# Shaping a nanobody against a Paenibacillus cupin

The target, a cupin domain-containing protein from Paenibacillus: MSNASLSNNIGIWELVEPGVRRKVFEPGRAMMMMEVHFEAGSQSSEHSLPYEQMSYCMKGRFEVVIGGQVHQLSAGKALVIPAGVPHSARALAPGILLDSFTPAR

The starting nanobody: DVQLQESGGGLVQAGGSLRLSCAASGSIFSTITVGWWRQAPGKEREFVARISGSGSIRLADSVKGRFTISIDSAENTLALQMNRLKPEDTAVYYCFARDLGTYWGQGTQVTVSS

The predicted pose of the binder on its target:
């Protein structure tokens, strides 16, 4: 049986899209957090996850589409993405998002 | 946990075709990002293709026009159709699924001889 190998990426940088890397921190009982680094012009794919997410912009500027609505997100600001709502982010400059999720996996 | 099982790798002459398949436990292919990465000897893993949870497709520039990624909903499998293969496509191909964590298959070897 070729089992899926869940790579233990806790605390390790992982390339997840061209120009996008993430580091997942040790999950708590109820929450998870990850740091995501974007090259300028890179973007995440659109997701619809069963988790509430808060994205905090540590650096740069982002266009974040949430439920079809475009939001700007700049350093020092945060957005809440409700569970189940499609969203994506595009970096307008080299940027860093800190993403928190509940519930944890 | 998600379990991923790859098949379809092998040895093929340049210009040939192969079709890779990835079966998953459960119906994950319609809800989270799934796709393929590859790793040639001595190189870092390289993005090949993915389908997002919303259905959007992205292909690496090096494979556009030659590779097609799809989900077969009837068989609950992710597929990578690889046409006009080149020796540069020689690598271990990994199926992946990603939500808050990343699940990887064990990999399947594709070898393209000149």
């Amino acid at each position: 049986m070729s089992n899926a190998s869940l790579s233990n990426n806790i605390g390790i940088w992982e390339l997840v899209e061209p120009g996008v890397r993430r580091k997942v921190f040790e999950p708590g009982r109820a929450m998870m957090m990850m740091e995501v680094h974007f090259e300028a012009g890179s973007q995440s794919s659109e997701h619809s996850l069963p988790y509430e997410q808060m994205s905090y912009c540590m650096k740069g500027r982002f266009e974040v589409v949430i439920g079809g609505q475009v939001h700007q997100l700049s350093a020092g600001k945060a957005l809440v993405i409700p569970a189940g709502v499609p969203h994506s982010a595009r970096a307008l400059a080299p940027g860093i998002l800190l993403d928190s999720f509940t519930p944890a996996r | 946990d998600v379990q991923l099982q790859e098949s379809g790798g092998g040895l093929v002459q340049a210009g040939g075709s192969l079709r890779l398949s990835c079966a998953a436990s459960g119906s994950i292919f319609s809800t989270i990002t799934v796709g393929w990465w590859r790793q040639a000897p001595g190189k870092e893993r390289e993005f090949v293709a993915r389908i997002s949870g919303s259905g959007s497709i992205r292909l690496a520039d090096s494979v556009k026009g030659r590779f097609t990624i799809s989900i077969d909903s009837a068989e609950n499998t992710l597929a990578l159709q690889m046409n006009r293969l080149k020796p540069e496509d020689t690598a271990v191909y990994y199926c992946f699924a990603r939500d808050l964590g990343t699940y990887w298959g064990q990999g399947t070897q594709v070898t393209v001889s000149s």

The site includes target strand residues E14 to E17, R22, M32 and F101, and a loop around E46. The binder meets it with CDR2, CDR3 and framework residues W37 and F47. Numbering is sequential along each chain, not by an antibody scheme. All structures and binding effects here are computed, and none is measured.

## Trial 1: S54N

Binder S54, in CDR2, hydrogen-bonds to target E46 and rests against it. Would S54N count as affinity maturation?

No, predicted affinity stays flat. Asparagine keeps the hydrogen bond, so one polar donor probably just substitutes for another. S54 stays.

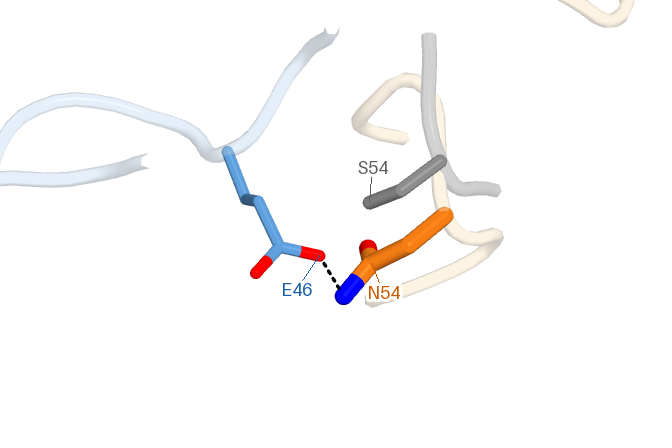
S54N beside target E46, with the old side chain gray, the new one orange and the target blue. Each close-up shows one of several predicted models, with close polar atoms joined by dashes; the discussion ignores those that don't recur across predictions.

## Trial 2: Y103N

Binder Y103, in CDR3, lies against target L6. Is Y103N positive, negative or null for predicted affinity?

Null, most likely. Asparagine only grazes target S2 and A4, suggesting that the ring's contact contributes little. Y103 stays.

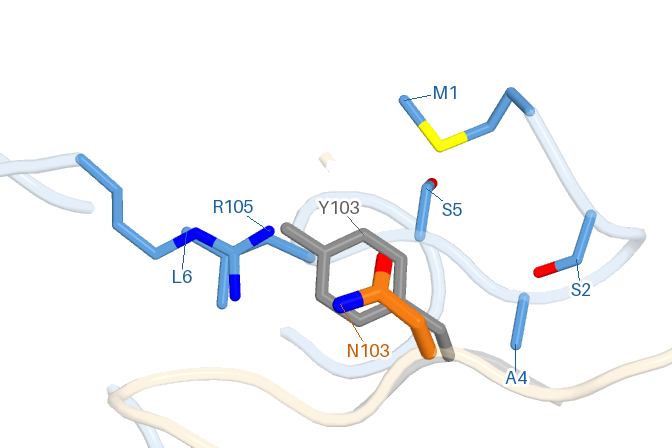
Y103N near target S2, A4 and L6.

## Trial 3: T102Y

Binder T102, in CDR3, hydrogen-bonds to target E14 and R22. What affinity change is expected for T102Y?

A decrease, so T102 stays. No reliable binding pose emerges. Tyrosine may be too long to place its hydroxyl between these charged residues.

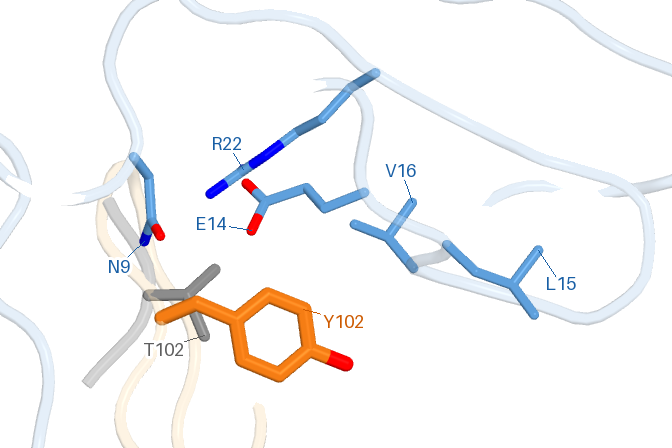
T102Y with target E14 and R22.

## Trial 4: T102F

How does T102F, at that same contact with target E14 and R22, affect recognition?

Predicted recognition suffers, and the pose is again uncertain. Both rings fare poorly, suggesting a preference for a small polar residue. T102 stays.

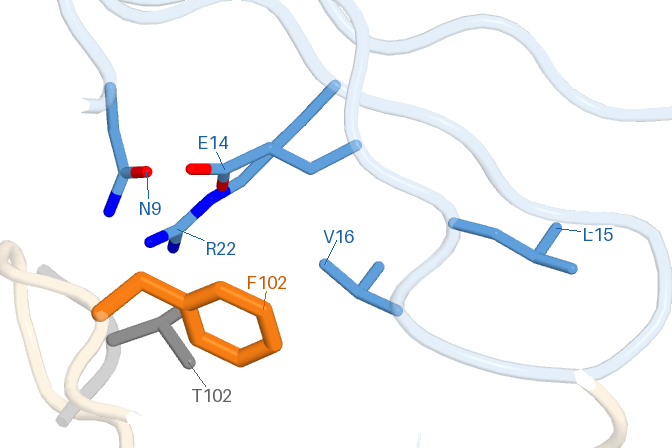
T102F with target E14, V16 and R22.

## Trial 5: L100Y

Binder L100, in CDR3, contacts target M32, Y51, F101 and R105, while its backbone hydrogen-bonds to target R22. Does L100Y strengthen or weaken the complex?

It weakens the modelled complex, leaving no dependable pose. A hydroxyl may be hard to accommodate in this largely nonpolar patch. L100 stays.

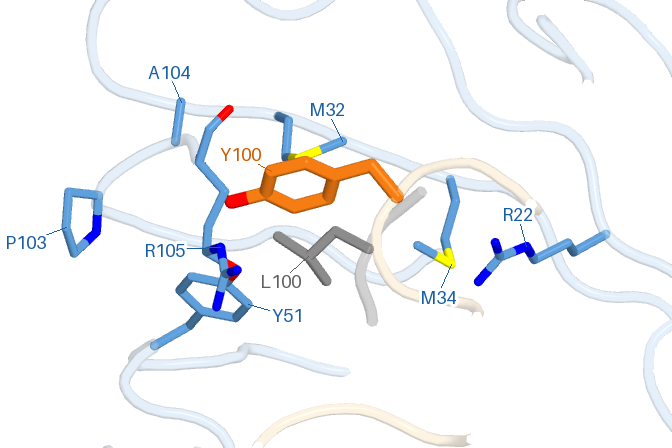
L100Y among target M32, M34 and Y51.

## Trial 6: R58V, L100A, Y103F

Binder R58, in CDR2, forms a salt bridge with target E17 and touches P18. Binder L100 occupies the nonpolar patch, and Y103 meets target L6. Would R58V, L100A and Y103F strengthen the grip?

No, the predicted grip weakens, and the set is dropped. The pose is unresolved. Lost charge or lost packing could be responsible, but the effects cannot be separated.

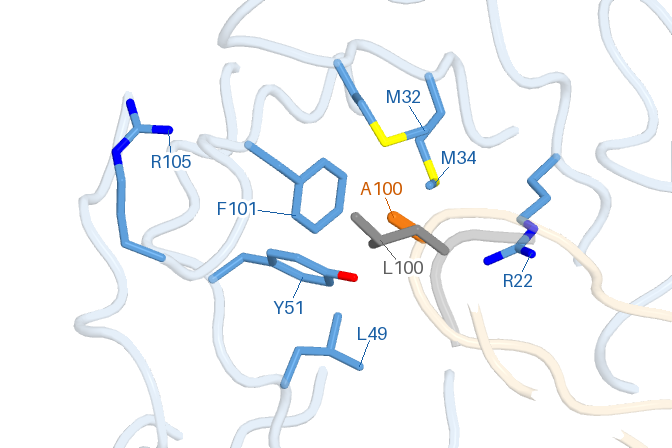
L100A facing target M32, Y51 and F101.

## Trial 7: G53N

Binder G53, in CDR2, only brushes target E46. Would G53N mature affinity?

Yes, predicted affinity rises greatly, and G53N enters the best design so far. Asparagine hydrogen-bonds to the backbone and side chain of target S48. Binder R50 gains a bond to the target E46 backbone, and binder S52 and S54 meet target H47 and P86, respectively. The amide probably anchors CDR2 along this loop, outweighing lost packing on target L6 and R105.

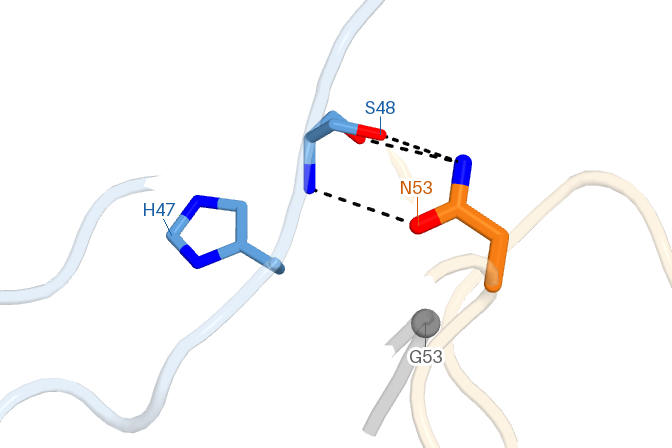
G53N beside target H47 and S48.

## Trial 8: R98F

Binder R98, in CDR3, hydrogen-bonds to the target V16 backbone and presses against V16 and the like-charged R22. How does R98F rate for predicted affinity?

Negative, most likely, so R98 stays. Phenylalanine hardly reaches either residue. Arginine's bond and packing apparently outweigh any repulsion.

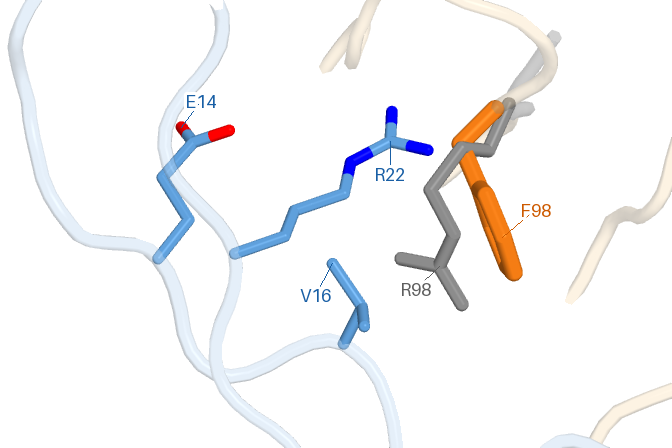
R98F near target V16 and R22.

## Trial 9: R50H, S54K, D99V

In CDR2, binder R50 touches target S45 and bonds to the E46 backbone, while binder S54 touches target P86. In CDR3, binder D99 bonds to target Y51 and, through its backbone, R22. What is expected from R50H, S54K and D99V?

A decrease in affinity, so none is kept. Histidine contacts target E17 and bonds to S45, lysine meets H47 and P86, and valine rests on Y51. These contacts may not repay the lost hydrogen bonds, though no single replacement can be blamed.

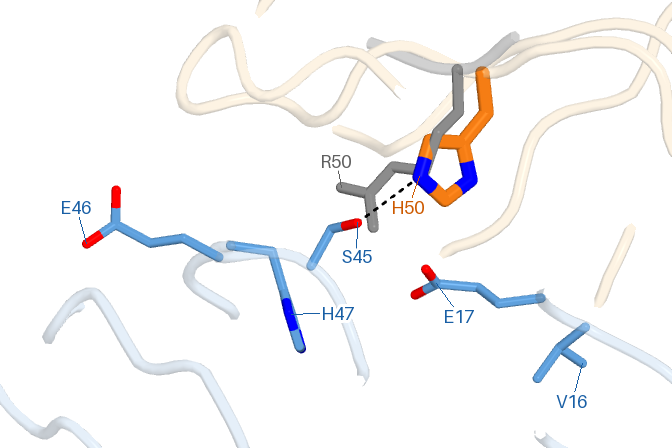
R50H near target E17, S45 and E46.

## Trial 10: D99L

Binder D99 hydrogen-bonds to target Y51 and R22. What does D99L alone do to recognition?

Predicted recognition suffers, and D99 stays. Leucine lies against target L49 and Y51, but both bonds disappear. As with valine, nonpolar contact seems a poor exchange, even though binder R98 gains a salt bridge to target E14.

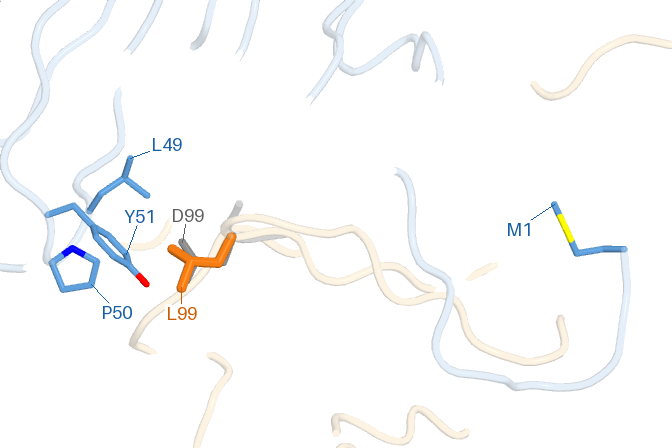
D99L beside target L49 and Y51.

## Trial 11: R58N, T102Y, Y103H

Binder R58 now engages target E17, P18, Q43 and S45. Binder T102 bonds to target E14, and Y103 to target S5. Do R58N, T102Y and Y103H strengthen or weaken the complex?

They greatly weaken the modelled complex and are discarded. No credible pose remains. T102Y is unfavorable alone, and losing the salt bridge may compound it.

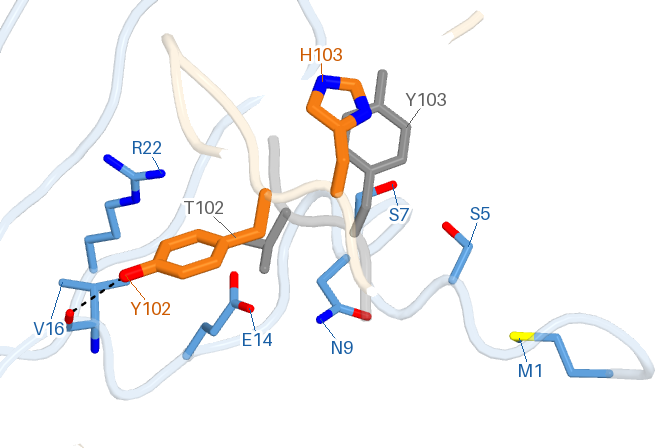
T102Y and Y103H near target S5, E14 and R22.

## Trial 12: S52A

Binder S52 hydrogen-bonds to the target E46 backbone and touches H47. Would S52A tighten the grip?

No, the predicted grip weakens sharply, so S52 stays. Alanine merely skims the loop, and binder R50 and N53 lose bonds to target E46 and S48. The serine hydroxyl probably positions its neighbors as well as itself.

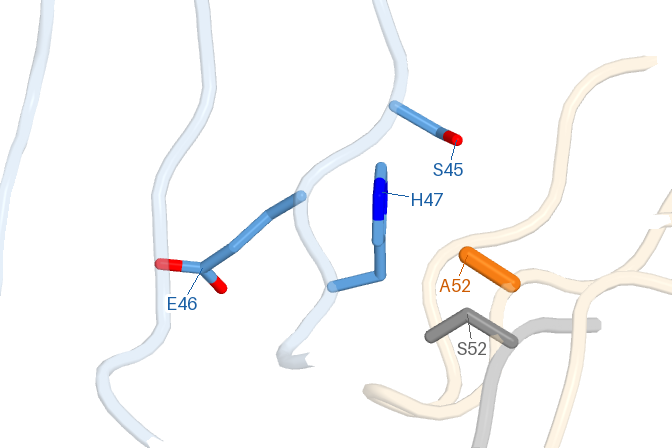
S52A beside target S45, E46 and H47.

## Trial 13: N53S, R58L, L100P

Binder N53 bonds to target S48, R58 pairs with target E17, and L100 occupies the nonpolar patch. Would N53S, R58L and L100P mature affinity?

No, predicted affinity erodes severely, and the set is dropped. The pose is uncertain. Proline lacks the backbone NH for hydrogen bonding and leucine lacks arginine's charge, but each replacement's share is unknown.

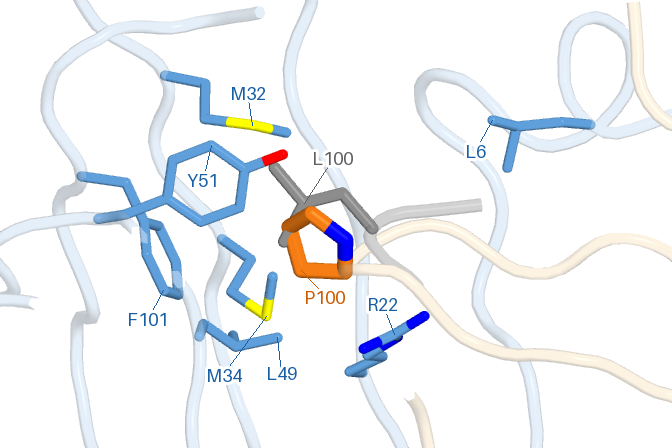
L100P near target R22, M32 and F101.

## Trial 14: R58Y

Besides pairing with target E17 and touching P18, binder R58 hydrogen-bonds to target S45 and the Q43 backbone. How does R58Y rate for predicted affinity?

Strongly negative, most likely, with no trustworthy pose. Tyrosine, like the other replacements tried here, presumably cannot match arginine's charge and multiple donors. R58 stays.

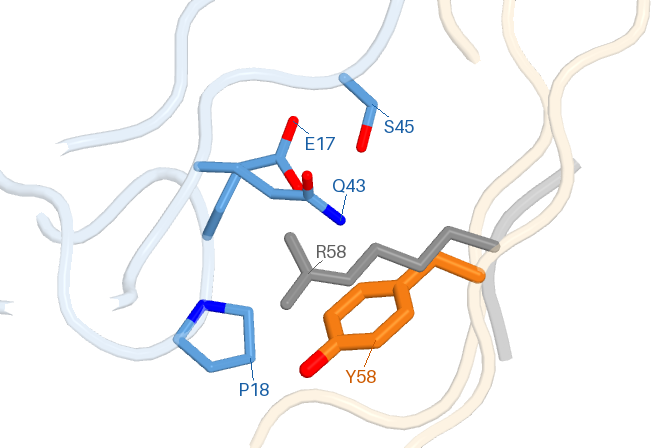
R58Y among target E17, P18, Q43 and S45.

## Trial 15: S54T

Binder S54 now rests on target P86. What affinity change is expected for S54T?

An increase, and S54T joins the best design so far. Threonine hydrogen-bonds to target E46 and contacts H47 and P86. Its methyl group probably improves the fit while preserving a hydroxyl, although binder R58 and D99 lose bonds to target S45 and Y51.

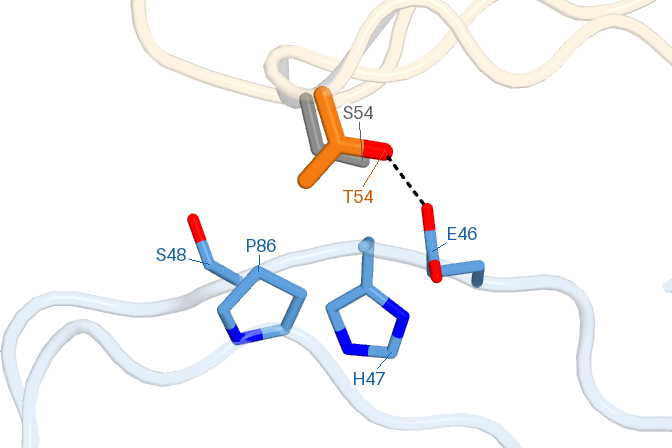
S54T with target E46, H47 and P86.

## Trial 16: I32M, R50S, L100F

Binder I32, in CDR1, makes no lasting target contact. Binder R50 meets target S45 and E46, and L100 touches target M32, Y51 and F101. How do I32M, R50S and L100F affect recognition?

Predicted recognition improves, and all three are carried forward. Methionine stays clear of the target, and serine only grazes S45. Phenylalanine additionally reaches target M34 and L49, and its backbone bonds to N9 as well as R22. A ring without tyrosine's hydroxyl may fill the patch better, but the gain belongs to the set.

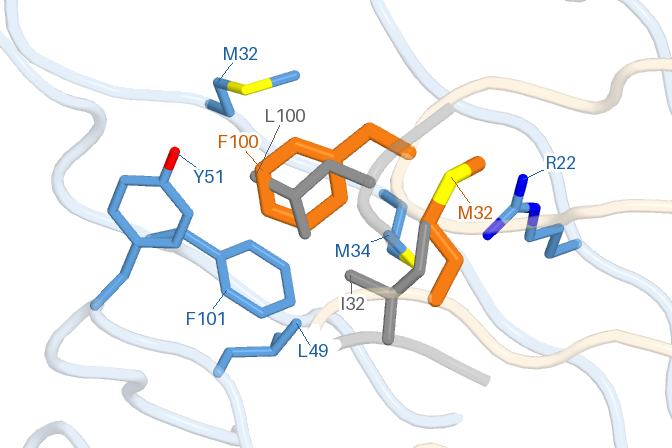
L100F and I32M, with target M32, M34, L49, Y51 and F101.

## Trial 17: S50A, S52G, Y103D

Binder S50 grazes target S45, S52 bonds to the target E46 backbone, and Y103 touches target L6. Do S50A, S52G and Y103D strengthen or weaken the complex?

They greatly weaken the modelled complex and are discarded. The pose shifts: alanine loses contact, glycine only brushes target E46, and aspartate hardly meets target S5. Given S52A, losing that hydroxyl is a plausible cause.

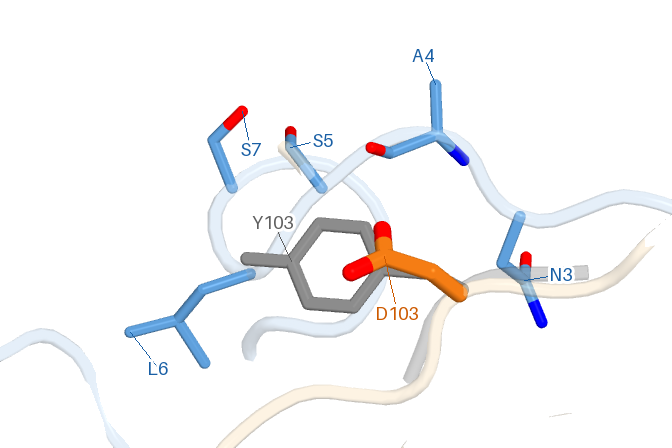
Y103D near target S5 and L6.

## Trial 18: T54N, F100L, T102K

Binder T54 bonds to the backbone and side chain of target E46, F100 fills the nonpolar patch, and T102 bonds to target S7, E14 and R22. Would T54N, F100L and T102K strengthen the grip?

No, the predicted grip weakens sharply, and none is kept. Asparagine loses the backbone bond, leucine no longer reaches target M34 or L49, and lysine exchanges target E14 and R22 for the L15 backbone. Any of these losses could contribute.

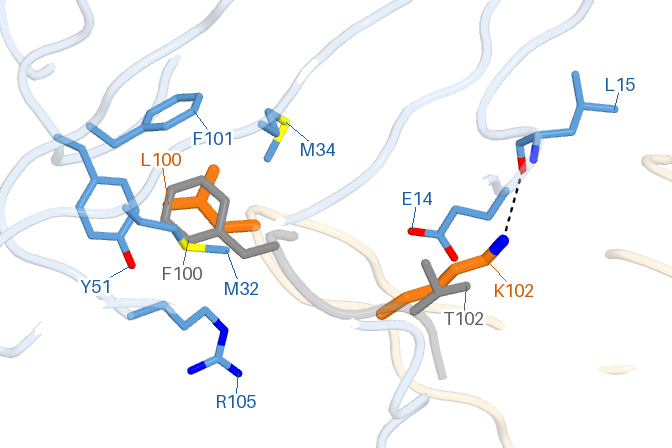
F100L and T102K with target E14, L15, M34 and Y51.

## What this target wants

The best design overall carries I32M, R50S, G53N, S54T and L100F, and is predicted to bind far better than the start: DVQLQESGGGLVQAGGSLRLSCAASGSIFSTMTVGWWRQAPGKEREFVASISNTGSIRLADSVKGRFTISIDSAENTLALQMNRLKPEDTAVYYCFARDFGTYWGQGTQVTVSS

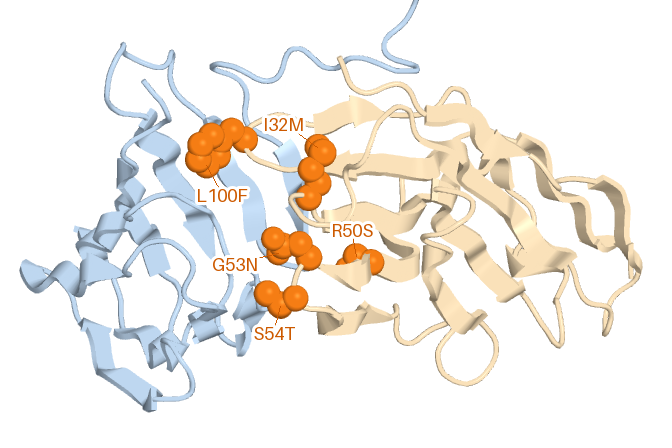
The final complex, with the target pale blue, the binder pale orange and changed side chains as orange spheres.

In CDR2, the predictions favor compact polar residues along the target's E46 to S48 loop: binder S52, N53 and T54. They also favor arginine at binder position 58, opposite target E17.

In CDR3, they favor R98 against target V16, aspartate over leucine at 99, and a small hydroxyl-bearing residue at 102, between target E14 and R22. Position 100 suits a nonpolar side chain, possibly phenylalanine best, though that replacement is never tested alone. Binder W37 and F47 retain packing on target L15 and P18, while position 103 appears more tolerant.

The predictions argue against removing the S52 hydroxyl, giving up R58, placing tyrosine at 100, or putting aromatic rings at 98 or 102.